Designing a nanobody against a response regulator transcription factor

The target is a response regulator transcription factor from the Terrabacteria group, possibly just one domain of it. All structures and binding outcomes here come from computation, and none has been measured.

Target sequence: MDYENTHQLTDHQIRILRLVSHGLTNKEIAGFLKVKERTVEFHLSQIFQRLEVSSRTAAVLKAERLGLLNRRYR

Starting nanobody: QVQLQESGGGLVQPGGSLRLSCAASGSTFIILVMGWYRQVPGKERELVATITRGGSTNFADSARGRFTISRGNAKNTVYLQMNNLKPEDTAVYYCWSFVFTSDEYETWGQGTQVTVSS

Residues are numbered sequentially along each chain, without an antibody numbering scheme.

The starting design leans heavily on CDR3. Its Phe98 and Phe100 rest on a helical surface formed by the target's Arg15, Arg18, Leu19, His22 and Phe32. Nanobody Glu104 forms salt bridges with Arg15 and Arg18, while Asp103, Tyr105 and Glu106 engage the target's tail, Arg71 to Arg74. CDR1 and CDR2 meet target Leu24 and Glu28. Every substitution is in the nanobody, and each variant is built on and compared with the current lead, initially this design.

What happens when Phe100→Lys and Glu104→Thr are combined in CDR3?

Result: Predicted binding is weaker. Phe100 lay against target Arg15, Leu19 and Phe32, and Glu104 paired with Arg15 and Arg18. The variant has no reliable pose. Lost packing and a more positive charge could both contribute.

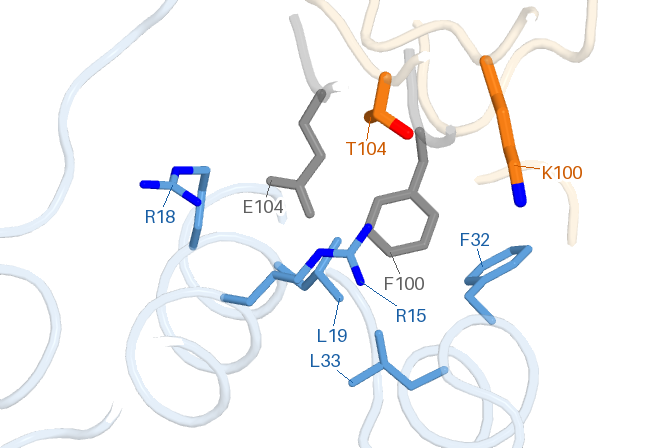
Phe100→Lys and Glu104→Thr overlaid on the earlier pose near target Arg15, Arg18, Leu19 and Phe32, with old side chains gray, new ones orange and target residues blue. Each close-up shows one of several predicted models, with close polar atoms joined by dashes; the text counts only contacts that most of the models share.

How does Ile31→Pro in CDR1 fare?

Result: It is predicted to be damaging. Ile31 has no consistent contact with the target, so contacts do not explain the loss, or why the variant's placement becomes uncertain.

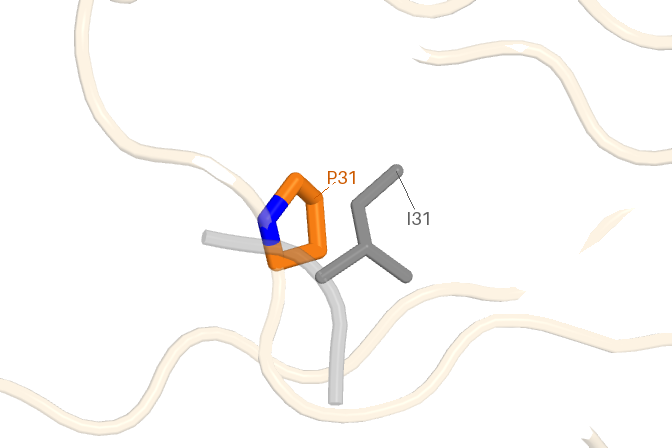
Ile31→Pro, with no target residue near enough to draw.

What about Ser56→Gly in CDR2 together with Glu104→Ile?

Result: The pair is expected to reduce affinity sharply, and no dependable pose emerges. Glycine lacks the hydroxyl of Ser56, which hydrogen-bonded to target Glu28, and isoleucine cannot form Glu104's salt bridges. Their effects cannot be separated.

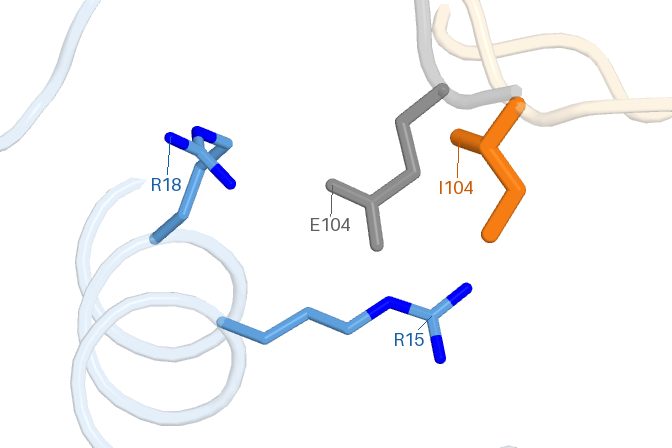
Glu104→Ile overlaid on the earlier pose beside target Arg15 and Arg18.

What does Glu104→His do alone?

Result: Predicted binding is much weaker, with no trustworthy pose. Histidine is polar but mostly neutral, a poor partner for target Arg15 and Arg18. This single substitution suggests that the negative charge at 104 matters.

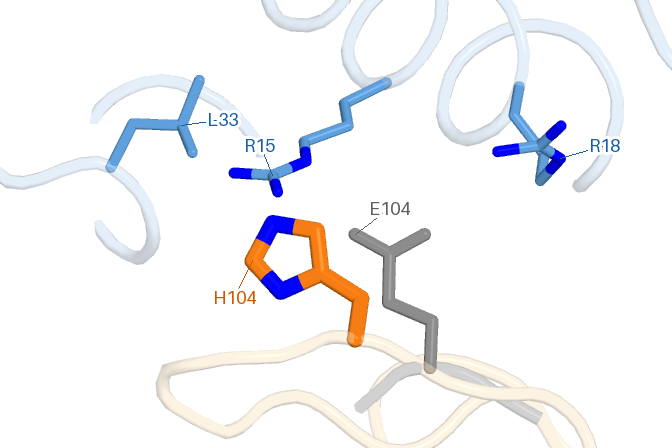
Glu104→His near target Arg15, Arg18 and Leu33.

What follows from Glu106→Gly in CDR3?

Result: This is expected to reduce affinity, and the placement is unresolved. Glu106 formed a salt bridge with target Arg71, lay against Tyr73 and made backbone hydrogen bonds with Arg72 and Arg74. Glycine removes the side chain and may also loosen that backbone pairing.

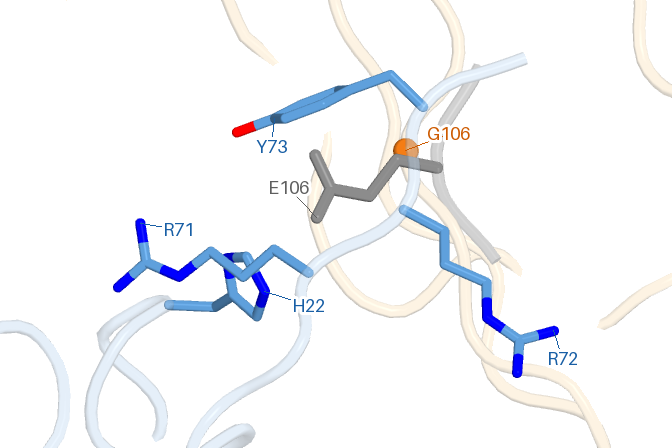
Glu106→Gly with target His22, Arg71, Arg72 and Tyr73.

How do Gly54→Lys in CDR2 and Asp103→Lys in CDR3 perform together?

Result: They are predicted to be severely damaging, leaving no credible pose. Gly54 only grazed target Glu28, whereas Asp103 formed salt bridges with Arg72 and Arg74. Repulsion from those arginines is a plausible cause, though neither lysine is tested alone.

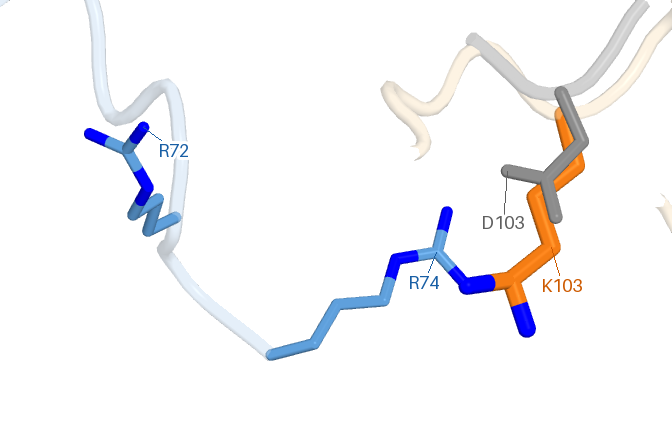
Asp103→Lys beside target Arg72 and Arg74.

What is the effect of Phe98→Ser in CDR3?

Result: Predicted binding is far weaker, and the model cannot place the variant firmly. Phe98 covered target Arg18, Leu19 and His22. Small, polar serine probably leaves that surface unfilled.

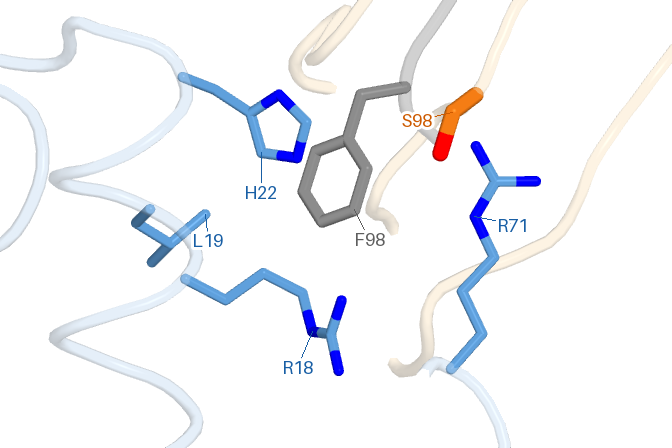
Phe98→Ser with target Arg18, Leu19, His22 and Arg71.

And Phe98→Asp?

Result: A large reduction in affinity is expected, again without a reliable pose. Although target Arg18 is close, the site beside Leu19 and His22 seems to need nonpolar bulk more than an opposite charge.

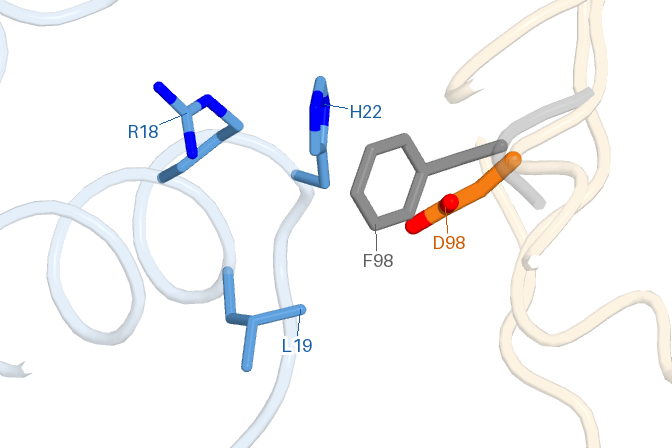
Phe98→Asp overlaid on the earlier pose by target Arg18, Leu19 and His22.

What comes of pairing Glu104→Arg with Glu106→Trp?

Result: The combination is predicted to be highly damaging, and its pose is uncertain. Both glutamates paired with target arginines. Arg104 would probably repel Arg15 and Arg18, while tryptophan offers Arg71 no negative charge.

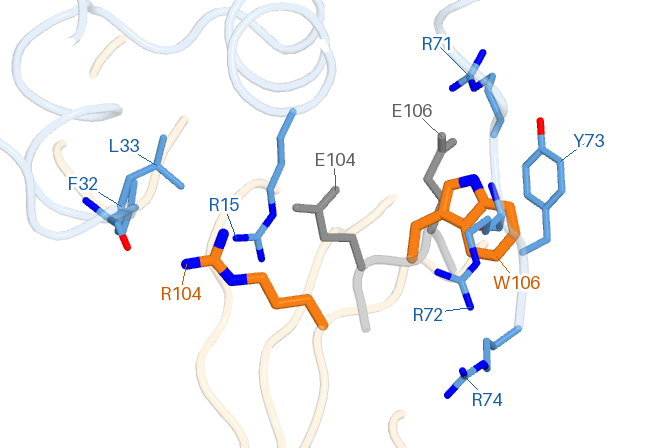
Glu104→Arg and Glu106→Trp overlaid on the earlier pose near target Arg15 and Arg71 to Arg74.

How does Gly54→Arg with Glu104→Leu compare?

Result: Predicted binding is much weaker, with no settled placement. Gly54 had little contact to lose, while leucine gives up the salt bridges to target Arg15 and Arg18. This fits the other substitutions at 104, although Arg54 may contribute.

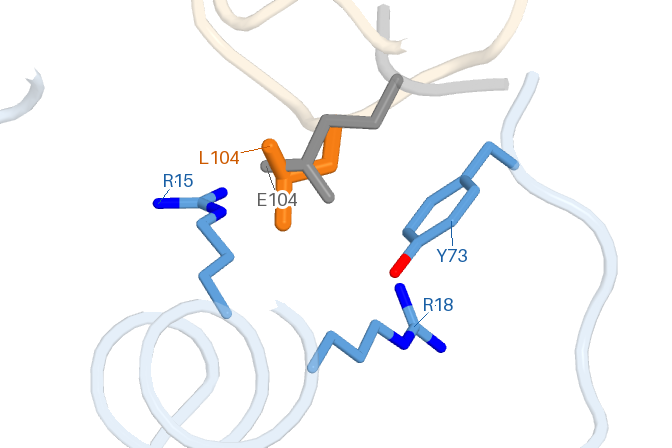
Glu104→Leu near target Arg15, Arg18 and Tyr73.

What does Tyr105→Trp do in CDR3?

Result: It is expected to reduce affinity, and yields no dependable pose. Tyr105 rested against target Arg72 and Arg74. Tryptophan is also aromatic, so the site may be sensitive to ring shape or to losing the hydroxyl.

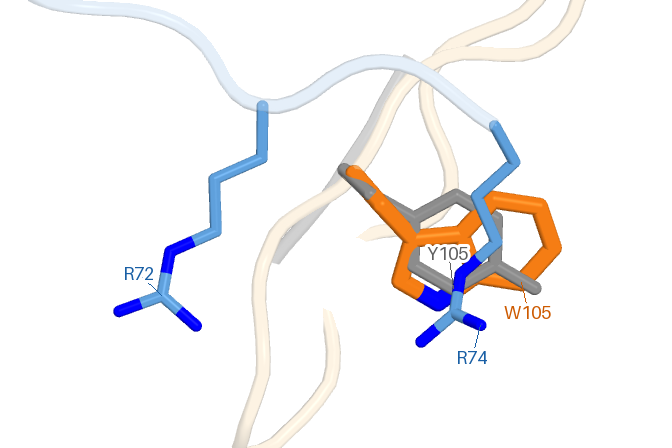
Tyr105→Trp beside target Arg72 and Arg74.

What about Asn58→Lys in CDR2?

Result: This is predicted to be advantageous, and the variant becomes the current lead. Asn58 made no lasting contact, but the longer lysine hydrogen-bonds to the backbone of target Ser21. Its amine suits a backbone carbonyl, which may explain the gain. Nanobody Glu106 also comes to rest on target His22.

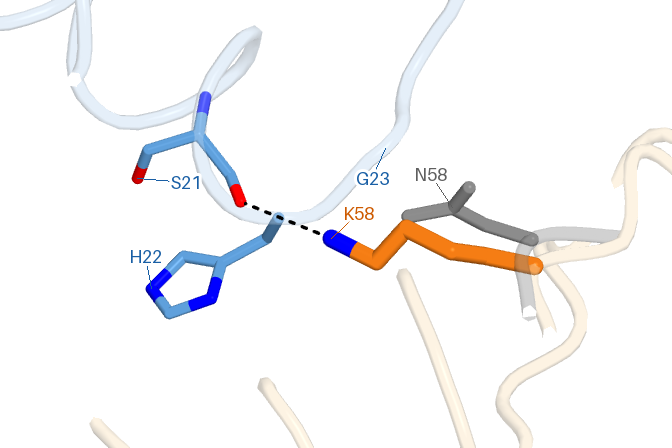
Asn58→Lys with target Ser21, His22 and Gly23.

How does Tyr105→Ile fare on this background?

Result: Predicted binding is weaker. Isoleucine loses the tyrosine's hold on target Arg72 and Arg74, probably because a flat ring lies better along arginine side chains. Nanobody Leu32 and Phe100 gain packing, but Gln1, Val33 and Gly54 lose contacts.

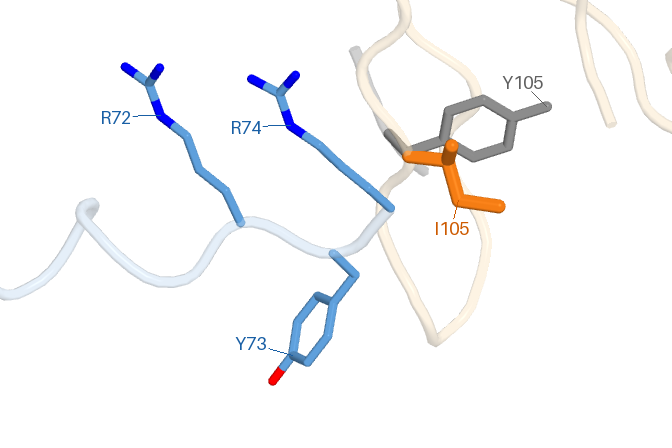
Tyr105→Ile with target Arg72, Tyr73 and Arg74.

What happens with Ser56→Thr and Phe98→Leu together?

Result: The pair is expected to enhance affinity, and both are carried forward. In the preceding lead, Ser56 only brushed target Gly23, Thr25 and Glu28. Threonine, with its extra methyl, nestles against Thr25 and hydrogen-bonds to Glu28. Leu98 stays nonpolar and keeps the contact with His22, though not those with Arg18 and Leu19.

Nanobody Val33 shifts from target His22 to Leu24, while the hydrogen bonds from Gly54 to Glu28 and from Lys58 to Ser21 disappear. Neither substitution can take sole credit.

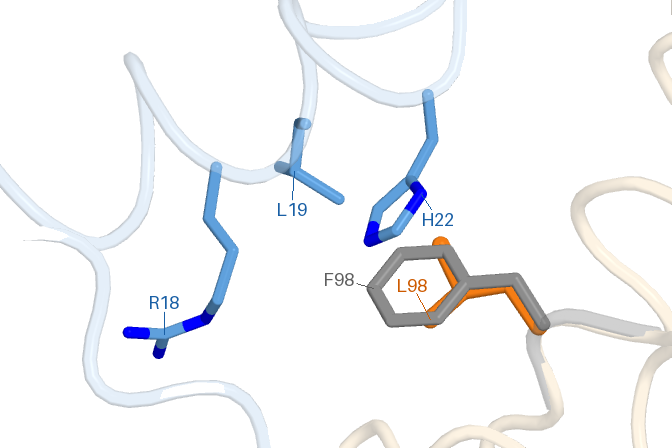
Phe98→Leu beside target Arg18, Leu19 and His22.

What is the effect of Ser102→Asp in CDR3?

Result: Predicted binding is stronger, making this the current lead. Ser102 had no regular partner, whereas aspartate forms a salt bridge with target Arg74. Nanobody Thr101 also gains a hydrogen bond to Arg74. The added negative charge appears to suit the arginine-rich tail.

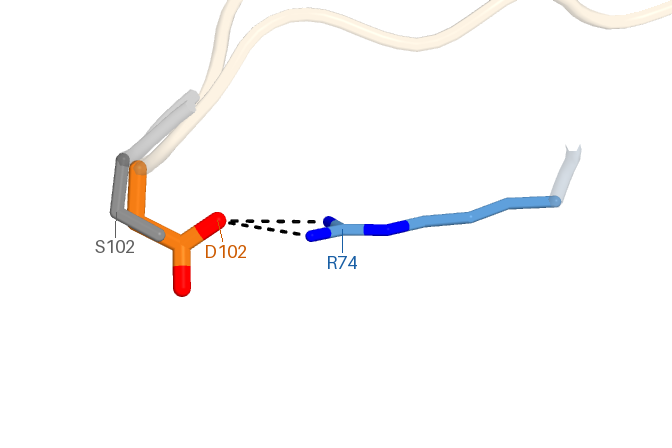
Ser102→Asp beside target Arg74.

How does Ile31→Pro behave in the current lead?

Result: It is predicted to be tolerated, with little change, and is not kept. Neither residue contacts the target consistently. The contrast with the earlier loss suggests that the effect depends on the surrounding design.

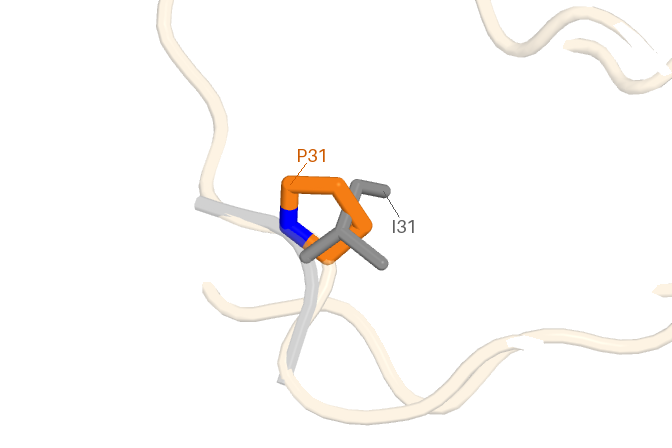
Ile31→Pro, with no target residue within drawing range.

What do Gly54→His and Leu98→Lys do together?

Result: They are expected to reduce affinity greatly. The nanobody adopts a different pose, with His54 against target Gly23 where glycine had skimmed Glu28. Lys98 loses leucine's packing on His22. That fits a nonpolar preference at 98, though His54 may share responsibility.

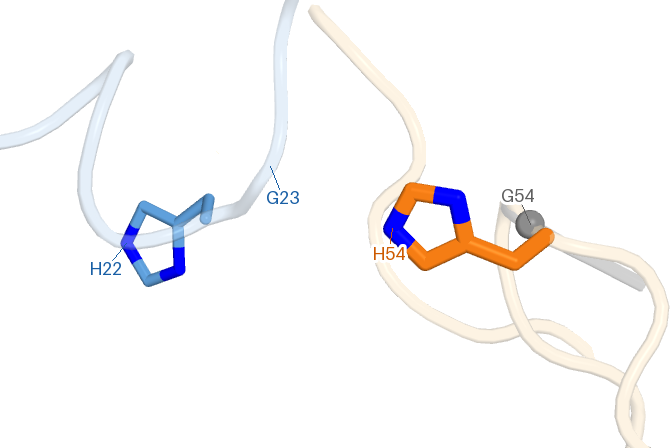
Gly54→His near target His22 and Gly23, with the old binder overlaid on the new pose.

What about Thr56→Gly?

Result: The substitution is predicted to be damaging. Glycine gives up both the packing on target Thr25 and the hydrogen bond to Glu28. Nanobody Gly54 regains a backbone hydrogen bond to Glu28, which apparently does not compensate.

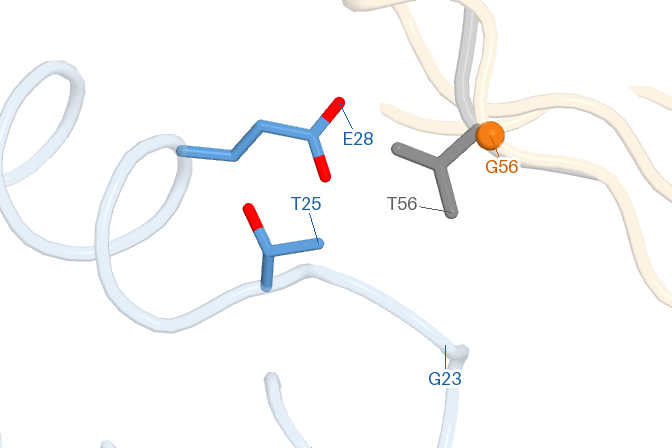
Thr56→Gly with target Gly23, Thr25 and Glu28.

The best design overall carries Ser56→Thr, Asn58→Lys, Phe98→Leu and Ser102→Asp. Its predicted binding is far stronger than the starting design's, and its interface is modelled with confidence.

Final nanobody: QVQLQESGGGLVQPGGSLRLSCAASGSTFIILVMGWYRQVPGKERELVATITRGGTTKFADSARGRFTISRGNAKNTVYLQMNNLKPEDTAVYYCWSLVFTDDEYETWGQGTQVTVSS

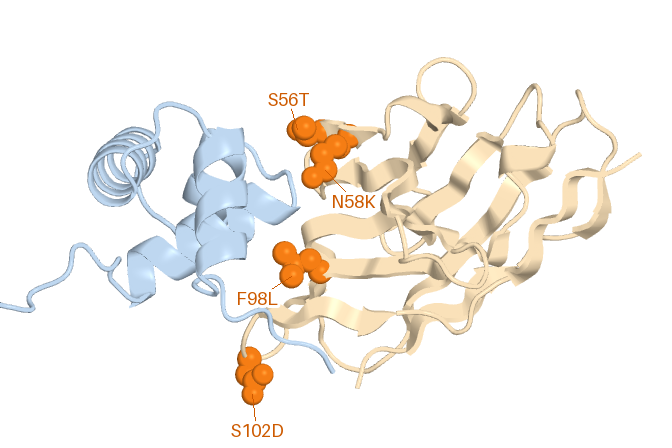
The final complex, with the target pale blue, the nanobody pale orange and side chains that differ from the start as orange spheres.

For this target, the predictions favor an acidic CDR3 facing the arginines: nanobody Asp102 with Arg74, Asp103 with Arg72, Glu104 with Arg15, and Glu106 with Arg71, its backbone also pairing with the tail. Tyrosine at 105 is preferred to tryptophan or isoleucine. Nonpolar side chains at nanobody positions 96 and 98 cover target His22, while Leu32 and Phe100 meet target Phe32. In CDR2, Thr52 and Thr56 combine packing with hydrogen bonds to target Glu28. Lysine is favored at 58, although its hydrogen bond does not persist.

The predictions argue against removing or reversing CDR3's negative charges, putting polar or charged residues at 98, and placing glycine at 56 or 106. Larger residues at 54 appear only in unfavorable pairs, so their own effect remains unknown.